# Substitutions in a minibinder against inorganic pyrophosphatase

The starting design is a 75-residue helical minibinder modelled against inorganic pyrophosphatase.

Target: MQANDIPTGKDAPDKVNVFVEIPQGGSIKYEVDEETGALFVDRFLYTAMNYPFNYGFVCGTKGEDDDPLDIMILSSQPVQAGVILPSQPIGLLEMKDEGGIDTKIIAVPSAKIDPVFGQIKDVKDLPQVVRDKIKHFFDHMKELEPGKWVKTGEWKGSKEAREVISTAMKSNKK

Starting design: GESREEALERIRRTLAVQMFLIFKGIDPDFVLKNHEEINKAIMDFLKSFSDEELEELNDKVNNEPEEVVEIILRR

Here is the predicted structure of the unmutated complex.
């Protein structure tokens, strides 16, 4: 079964299957190749920054750009690339980049998997230092890449994140 | 709209994550192995706060960590 064939899950959008592309602490941008389903190296980050948390996509979704929804998963331990992580959306971070609107879903693992982070229900439950680290990462991660930029905006809660996921699930089926 | 119980539980979740972040550099397994006892201890501590004290804590828990330490120490 290829990464592209994995459904969002029976309890979506409250619980979603996430394909982890980049582990927490990683500086290599891995991406699943749509045609082969294999995990490729897209590029090395130009900055000295590392991903503050695991990063990947929500399985079985298609956003306005025809790519699956991007998601960052806050966990007690790094999660290796290439695995499925059952997760719970807790919000989203609005942002723009050189290609337009580029919202990121924020989630935690299922409480059964991670009893510390899995108890978080909404981004408002995150300590400020965590939210600030995430914003800082996205605001600066493309800073040294010619012609690329990111500008983060507002945080939105778990209700908004679930609505975005539900819409993207419907778009994937069309 | 948030009830006292909803505020207590929300603040408890934030403090549980803050405790994990503190202990991660010291004993990374401590909070994971003891999460139920820690959650209970945090909730028992928070339940001892008056509504006025909780309002102060709620205003500061995410934005003014030094003030949160002072609130805890006064008890």
């Amino acid at each position: 079964m290829q990464a592209n064939d994995i459904p969002t899950g029976k309890d979506a959008p409250d619980k979603v299957n996430v394909f982890v592309e980049i582990p927490q602490g990683g500086s290599i941008k891995y991406e699943v190749d749509e045609e082969t389903g294999a995990l490729f190296v897209d590029r090395f980050l130009y900055t000295a920054m590392n991903y503050p948390f695991n990063y990947g996509f929500v399985c079985g979704t298609k956003g306005e750009d025809d790519d699956p929804l991007d998601i960052m998963i806050l966990s007690s331990q790094p999660v290796q690339a290439g695995v499925i992580l059952p997760s719970q959306p807790i919000g989203l971070l609005e942002m723009k980049d050189e290609g337009g609107i580029d919202t990121k879903i924020i989630a935690v693992p299922s409480a059964k998997i991670d009893p510390v982070f899995g108890q978080i229900k909404d981004v408002k439950d995150l300590p400020q230092v965590v939210r600030d680290k995430i914003k800082h990462f996205f605001d600066h991660m493309k800073e040294l890449e010619p012609g690329k930029w990111v500008k983060t905006g507002e945080w939105k809660g778990s209700k908004e994140a679930r609505e975005v996921i539900s819409t993207a699930m419907k778009s994937n089926k069309k | 709209g948030e009830s006292r119980e909803e505020a207590l539980e929300r603040i408890r979740r934030t403090l549980a994550v803050q405790m994990f972040l503190i202990f991660k550099g010291i004993d990374p397994d401590f909070v994971l192995k003891n999460h139920e006892e820690i959650n209970k201890a945090i909730m028992d501590f928070l339940k001892s706060f008056s509504d006025e004290e909780l309002e102060e804590l709620n205003d500061k828990v995410n934005n003014e960590p030094e003030e949160v330490v002072e609130i805890i120490l006064r008890r």

The binder's first helix lies across a partly hydrophobic target patch that includes Val116, Phe117, Ile120 and Pro127, and forms a salt bridge with the target's Asp125. Its second helix meets the target around Pro115 and Gln119, and its third at Lys124 and Gln128.

All structures and binding effects here come from computation, not experiment. Each variant is compared with the parent, the best design so far. Substituted residues belong to the binder, and the partners named for them belong to the target.

## Arg10→Phe and Val31→Ile

Q: Arg10 rests against the like-charged Lys124, and Val31 grazes Val116. What do Phe10 and Ile31 do?

A: Computed binding goes down, and the variant has no reliable pose. Removing a possible charge repulsion is evidently not enough, though either substitution could be responsible.

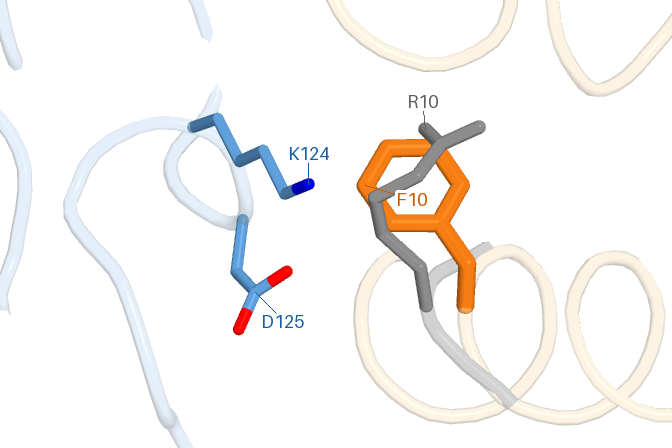
Arg10→Phe near the target's Lys124 and Asp125, with the old side chain gray, the new one orange and target residues blue. Dashes in these pictures mark polar contacts in a single prediction; only those that persist from model to model count as bonds in the text.

## Phe20→Val and Leu32→Asn

Q: Phe20 lies against Ser76, Val116 and Phe117, and Leu32 against the first two. How do valine at 20 and asparagine at 32 fare?

A: The variant underperforms in silico and cannot be placed confidently. A smaller side chain and a more polar one probably leave this patch less well covered.

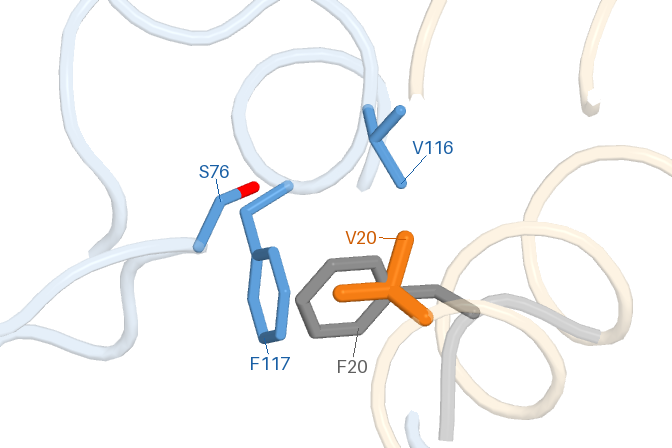
Phe20→Val with the target's Ser76, Val116 and Phe117.

## Leu21→Ile

Q: Leu21 only brushes Pro127, Val129 and Val130. What happens with its isomer, isoleucine?

A: Predicted affinity decreases, and the binding mode is uncertain. Such light contacts do not explain the loss, though branching near the backbone may suit this helix less well.

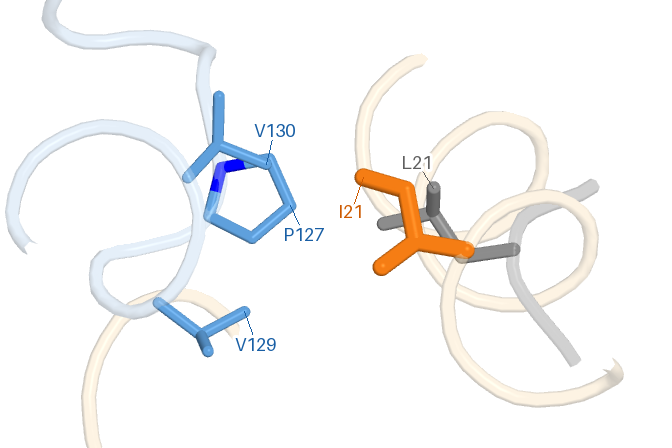
Leu21→Ile with the target's Pro127, Val129 and Val130.

## Phe20→Tyr and Asn58→Glu

Q: Phe20 touches Ser76, Val116 and Phe117, while Asn58 has no lasting partner. What follows from Tyr20 with Glu58?

A: This is a far better predicted binder and becomes the parent. Tyr20 keeps the ring's contacts and adds a hydrogen bond to the Ser76 backbone, while Glu58 has no steady contact. Elsewhere, binder Val31 settles against Val116, Asn62 bonds to the Gln128 backbone, and Arg13 trades packing against Gln119 for Asp125. The new hydroxyl is a plausible cause, but it is not tested alone.

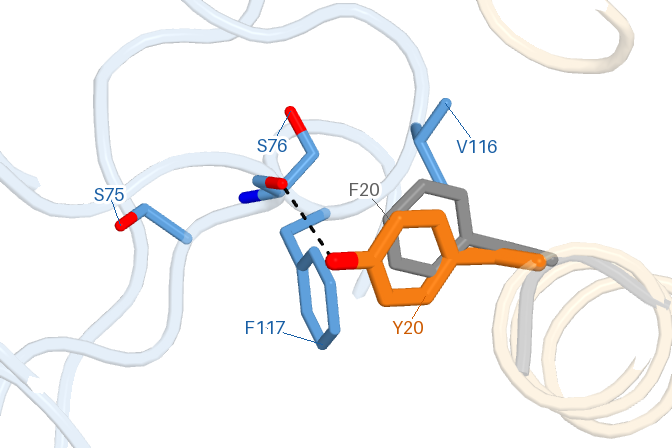
Phe20→Tyr with the target's Ser75, Ser76, Val116 and Phe117.

## Asn62→Gln

Q: Asn62, in the third helix, leans on Gln128 and hydrogen-bonds to its backbone. What does a longer amide do?

A: Computed binding goes up, so Gln62 is carried forward. The hydrogen bond persists without the packing, and the extra methylene may allow it a more comfortable geometry.

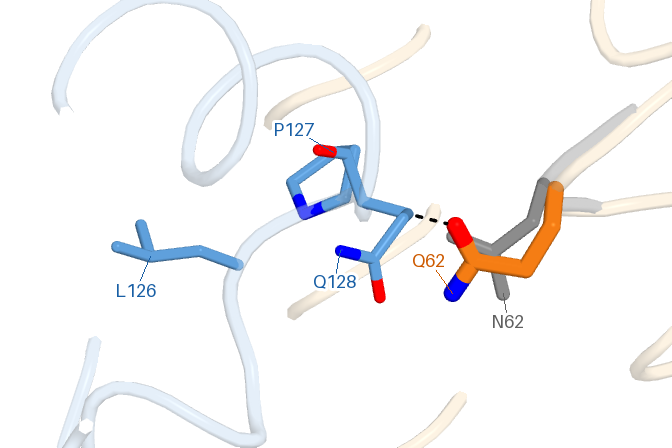
Asn62→Gln with the target's Leu126, Pro127 and Gln128.

## Arg12→Gln, Ala16→Pro and Tyr20→Trp

Q: Arg12 hydrogen-bonds to Gln119, Ala16 skims it, and Tyr20 joins Ser76, Val116 and Phe117. How do Gln12, Pro16 and Trp20 perform together?

A: They underperform by a wide margin in silico, with no dependable pose. Proline is a natural suspect because it breaks backbone hydrogen bonding in mid-helix, but the other two may contribute.

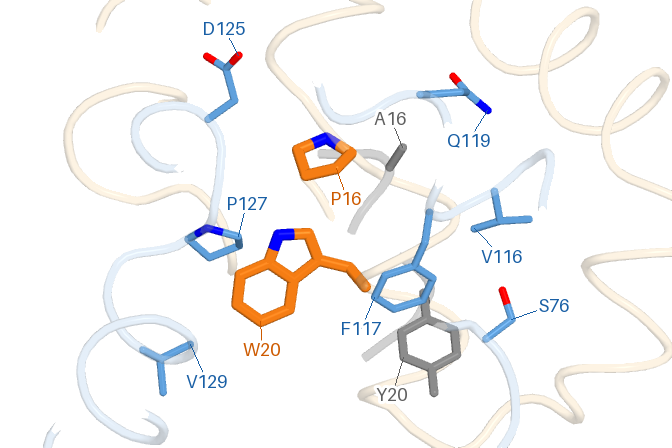
Tyr20→Trp and Ala16→Pro amid target residues including Ser76, Val116, Phe117 and Gln119.

## Thr14→Ala, Gln18→Glu and Leu21→Lys

Q: Thr14 bonds to the Asp125 backbone. It and Gln18 flank Pro127, which Leu21 lightly touches. What comes of Ala14, Glu18 and Lys21?

A: Predicted affinity decreases sharply, and the pose is unresolved. Losing threonine's hydroxyl and placing two charges beside nonpolar surface could both be costly.

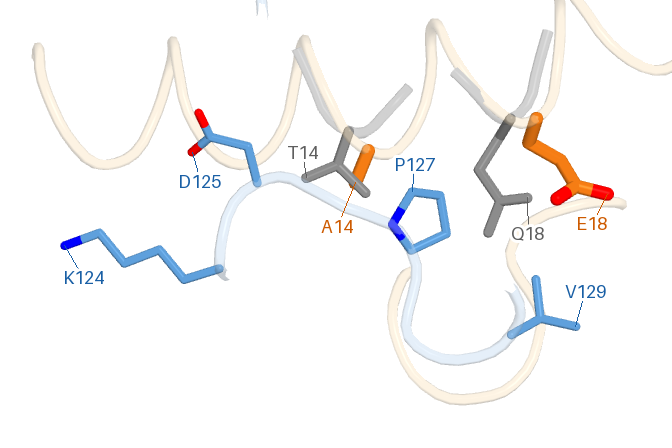
Thr14→Ala and Gln18→Glu laid onto the parent's pose, near the target's Lys124, Asp125, Pro127 and Val129.

## Ile11→Leu and Val17→Ile

Q: Ile11 has no steady partner, whereas Val17 sits against Phe117, Ile120 and Pro127. What is the effect of Leu11 with Ile17?

A: The pair is computed to be strongly unfavorable, and no clear docking emerges. Both changes are conservative, and the contacts do not explain the result.

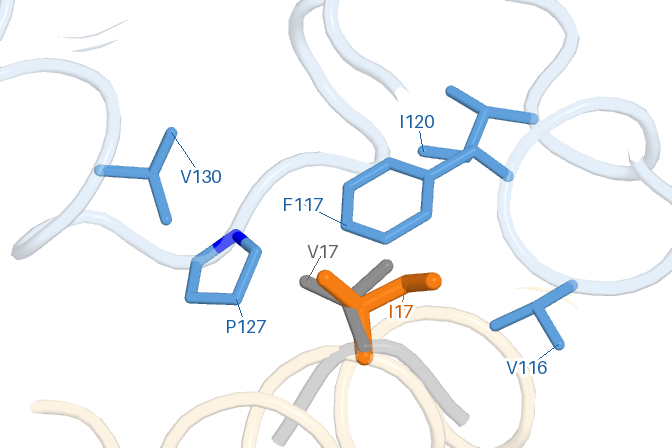
Val17→Ile with the target's Val116, Phe117, Ile120, Pro127 and Val130.

## Arg12→Glu, Ala16→Leu and Val17→Ile

Q: Arg12 bonds to Gln119, Ala16 just reaches it, and Val17 meets Phe117, Ile120 and Pro127. What about Glu12, Leu16 and Ile17?

A: The variant outperforms the parent in silico and replaces it. Glu12 gives up the hydrogen bond, Ile17 keeps valine's partners, and Leu16 packs against Val116 and Gln119, while binder Tyr20 loses touch with Val116. Leucine's added nonpolar contact may drive the gain, though it is not isolated. Ile17 is evidently acceptable in this company.

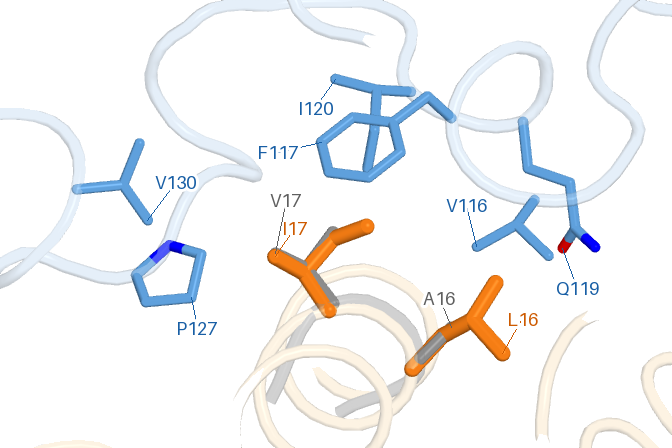
Val17→Ile and Ala16→Leu amid target residues including Val116, Phe117, Gln119, Ile120 and Pro127.

## Tyr20→Trp

Q: Tyr20 contacts Phe117 and Ser76, bonding to the latter's backbone. How does tryptophan alone compare?

A: It makes a poorer predicted binder. Trp20 keeps both packing partners and binder Leu21 gains Val130, but the hydrogen bond disappears. This suggests that tyrosine's hydroxyl is worth more than a larger ring.

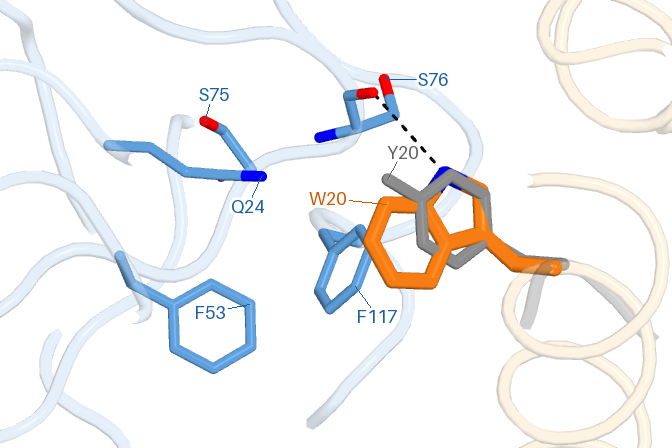
Tyr20→Trp with the target's Gln24, Phe53, Ser75, Ser76 and Phe117.

## Leu16→Phe and Leu21→Arg

Q: Leu16 covers Val116 and Gln119, and Leu21 brushes Val129 and Val130. What do Phe16 and Arg21 bring?

A: Computed binding goes down steeply, leaving the placement uncertain. The ring may crowd position 16, or the charge may suit the two target valines poorly.

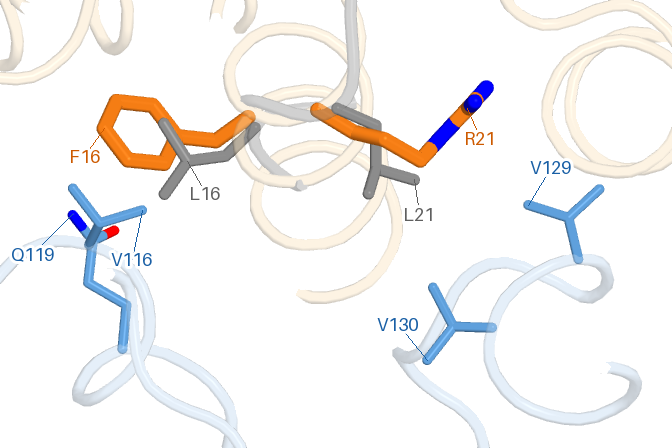
Leu16→Phe and Leu21→Arg with the target's Val116, Gln119, Val129 and Val130.

## Arg10→Lys

Q: Arg10 lies along Lys124. What happens if lysine supplies the positive charge?

A: The variant is a much poorer predicted binder, with no trustworthy pose. Since charge is preserved, arginine's reach or flat guanidinium group may matter, although its one contact hardly explains so large a loss.

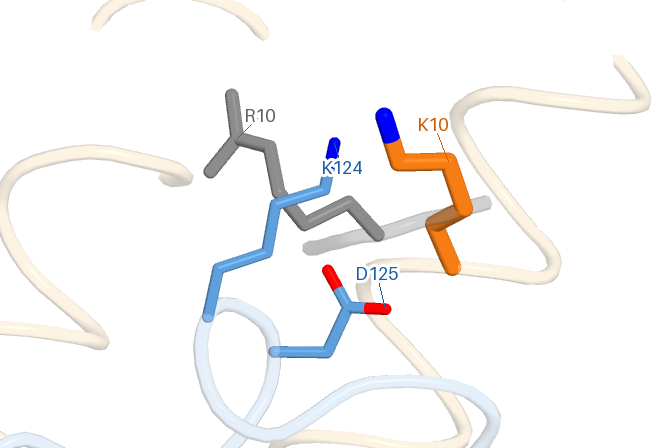
Arg10→Lys with the target's Lys124 and Asp125.

## Gln62→Ala

Q: Gln62 hydrogen-bonds to the Gln128 backbone. What is the result of trimming it to alanine?

A: Predicted affinity decreases greatly, and the binder has no settled position. Alanine cannot offer the bond that both asparagine and glutamine make, which probably anchors the third helix.

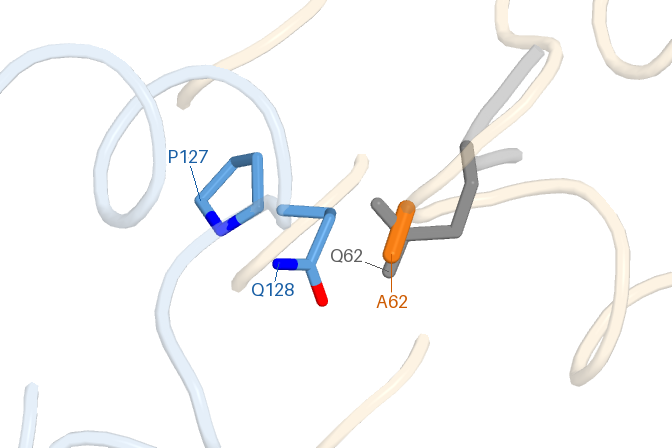
Gln62→Ala laid onto the parent's pose, beside the target's Pro127 and Gln128.

## Leu16→Gln and Ile17→Ala

Q: Leu16 meets Val116 and Gln119, and Ile17 meets Phe117, Ile120 and Pro127. How do Gln16 and Ala17 fare?

A: The variant underperforms heavily in silico and yields no credible pose. Together, the substitutions likely strip too much hydrophobic surface from the center of the interface.

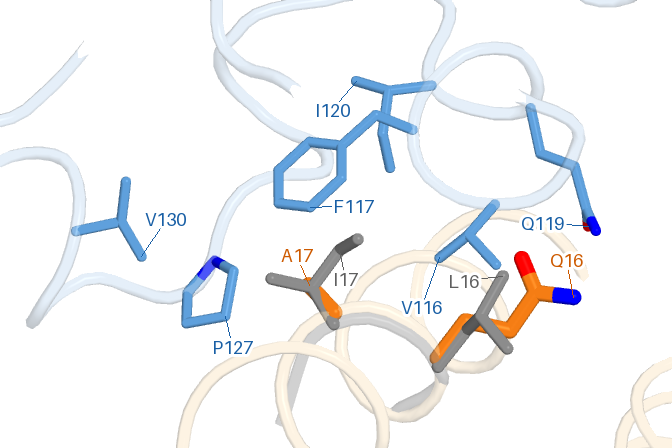
Ile17→Ala and Leu16→Gln laid onto the parent's pose, amid target residues including Val116, Phe117, Ile120 and Pro127.

## Arg13→Met

Q: Arg13 runs along Ile120, Lys121 and Asp125, forming a salt bridge with the aspartate. What does uncharged methionine do?

A: It is computed to be highly unfavorable. Met13 touches only Gln119, and although binder Arg10 now contacts Asp125, the salt bridge is gone. Losing that charge pair and the packing around it probably accounts for the drop.

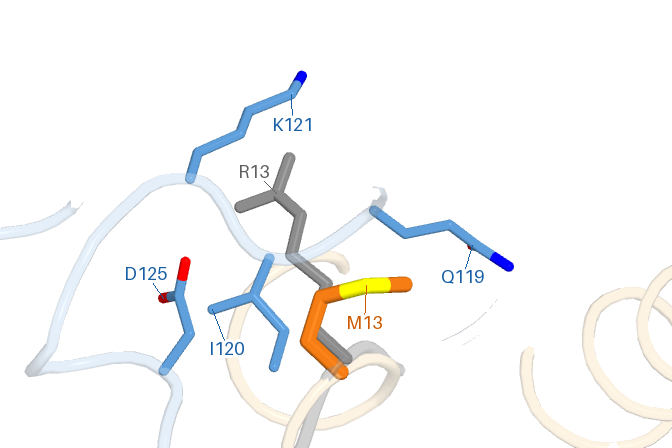
Arg13→Met with the target's Gln119, Ile120, Lys121 and Asp125.

## Arg13→Lys, Ile17→Tyr and Leu32→Ile

Q: Arg13 pairs with Asp125, Ile17 nestles among Phe117, Ile120 and Pro127, and Leu32 rests on Pro115 and Val116. What follows from Lys13, Tyr17 and Ile32?

A: Computed binding goes down a long way, with the pose left in doubt. Tyrosine may be too bulky for a site that accepts valine and isoleucine, but the three effects cannot be separated.

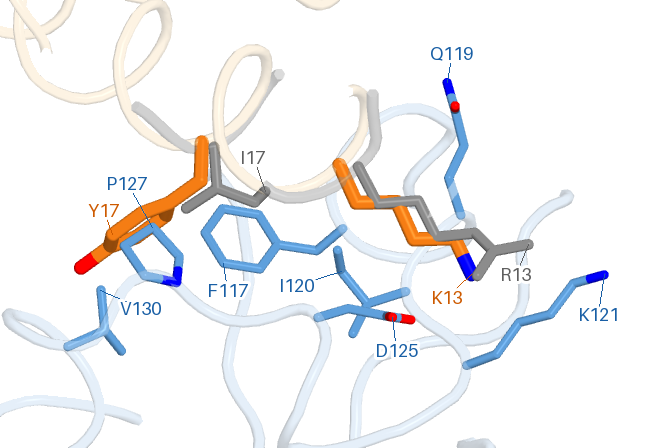
Ile17→Tyr and Arg13→Lys laid onto the parent's pose, amid target residues including Phe117, Ile120, Asp125 and Pro127.

## Leu16→Glu and Leu21→Tyr

Q: Leu16 sits against Val116 and Gln119, while Leu21 skims Val129 and Val130. How do Glu16 and Tyr21 compare?

A: Predicted affinity decreases substantially, and no pose is convincing. A carboxylate against Val116 would be costly to bury, and the larger ring at 21 may also fit poorly.

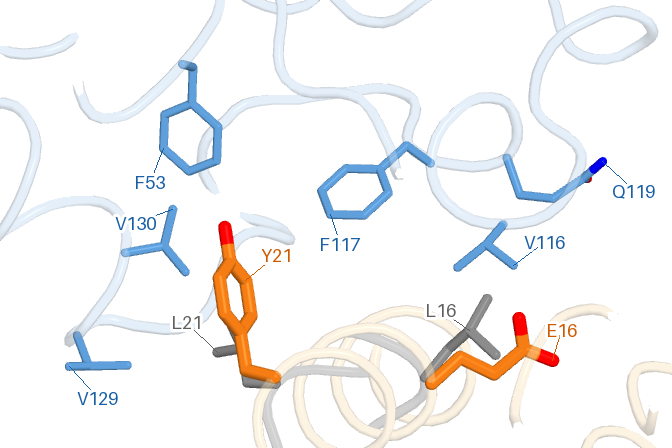
Leu21→Tyr and Leu16→Glu amid target residues including Val116, Gln119, Val129 and Val130.

## The resulting design

The best design carries Arg12→Glu, Ala16→Leu, Val17→Ile, Phe20→Tyr, Asn58→Glu and Asn62→Gln. It is a far better predicted binder than the start, and its interface is modelled with confidence.

Final design: GESREEALERIERTLLIQMYLIFKGIDPDFVLKNHEEINKAIMDFLKSFSDEELEELEDKVQNEPEEVVEIILRR

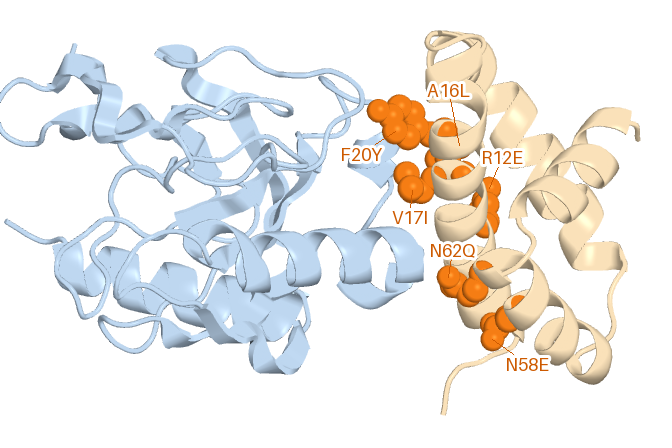
The whole final complex, with the target pale blue, the binder pale orange and side chains that differ from the start as orange spheres.

## What this target wants

The predictions favor a hydrophobic center with polar anchors around it. Medium-sized aliphatic side chains at binder positions 16 and 17 cover the target's Val116, Phe117, Ile120 and Pro127, with Val31 and Leu32 extending the cover around Val116.

Single substitutions give the clearest preferences: Arg13 for the salt bridge to Asp125, Tyr20 for packing and a bond to the Ser76 backbone, Gln62 for the Gln128 backbone, Arg10 beside Lys124, and Leu21 despite its light contact. The binder's Thr14 and Asn39 also hydrogen-bond to Asp125 and Gln119, respectively, though neither is tested alone.

The predictions argue against removing those anchors or assuming that similar residues are interchangeable. More tentatively, since the evidence comes from combined substitutions, they disfavor proline, polar or aromatic residues at 16, very small or bulky ones at 17, and charged or aromatic ones at 21.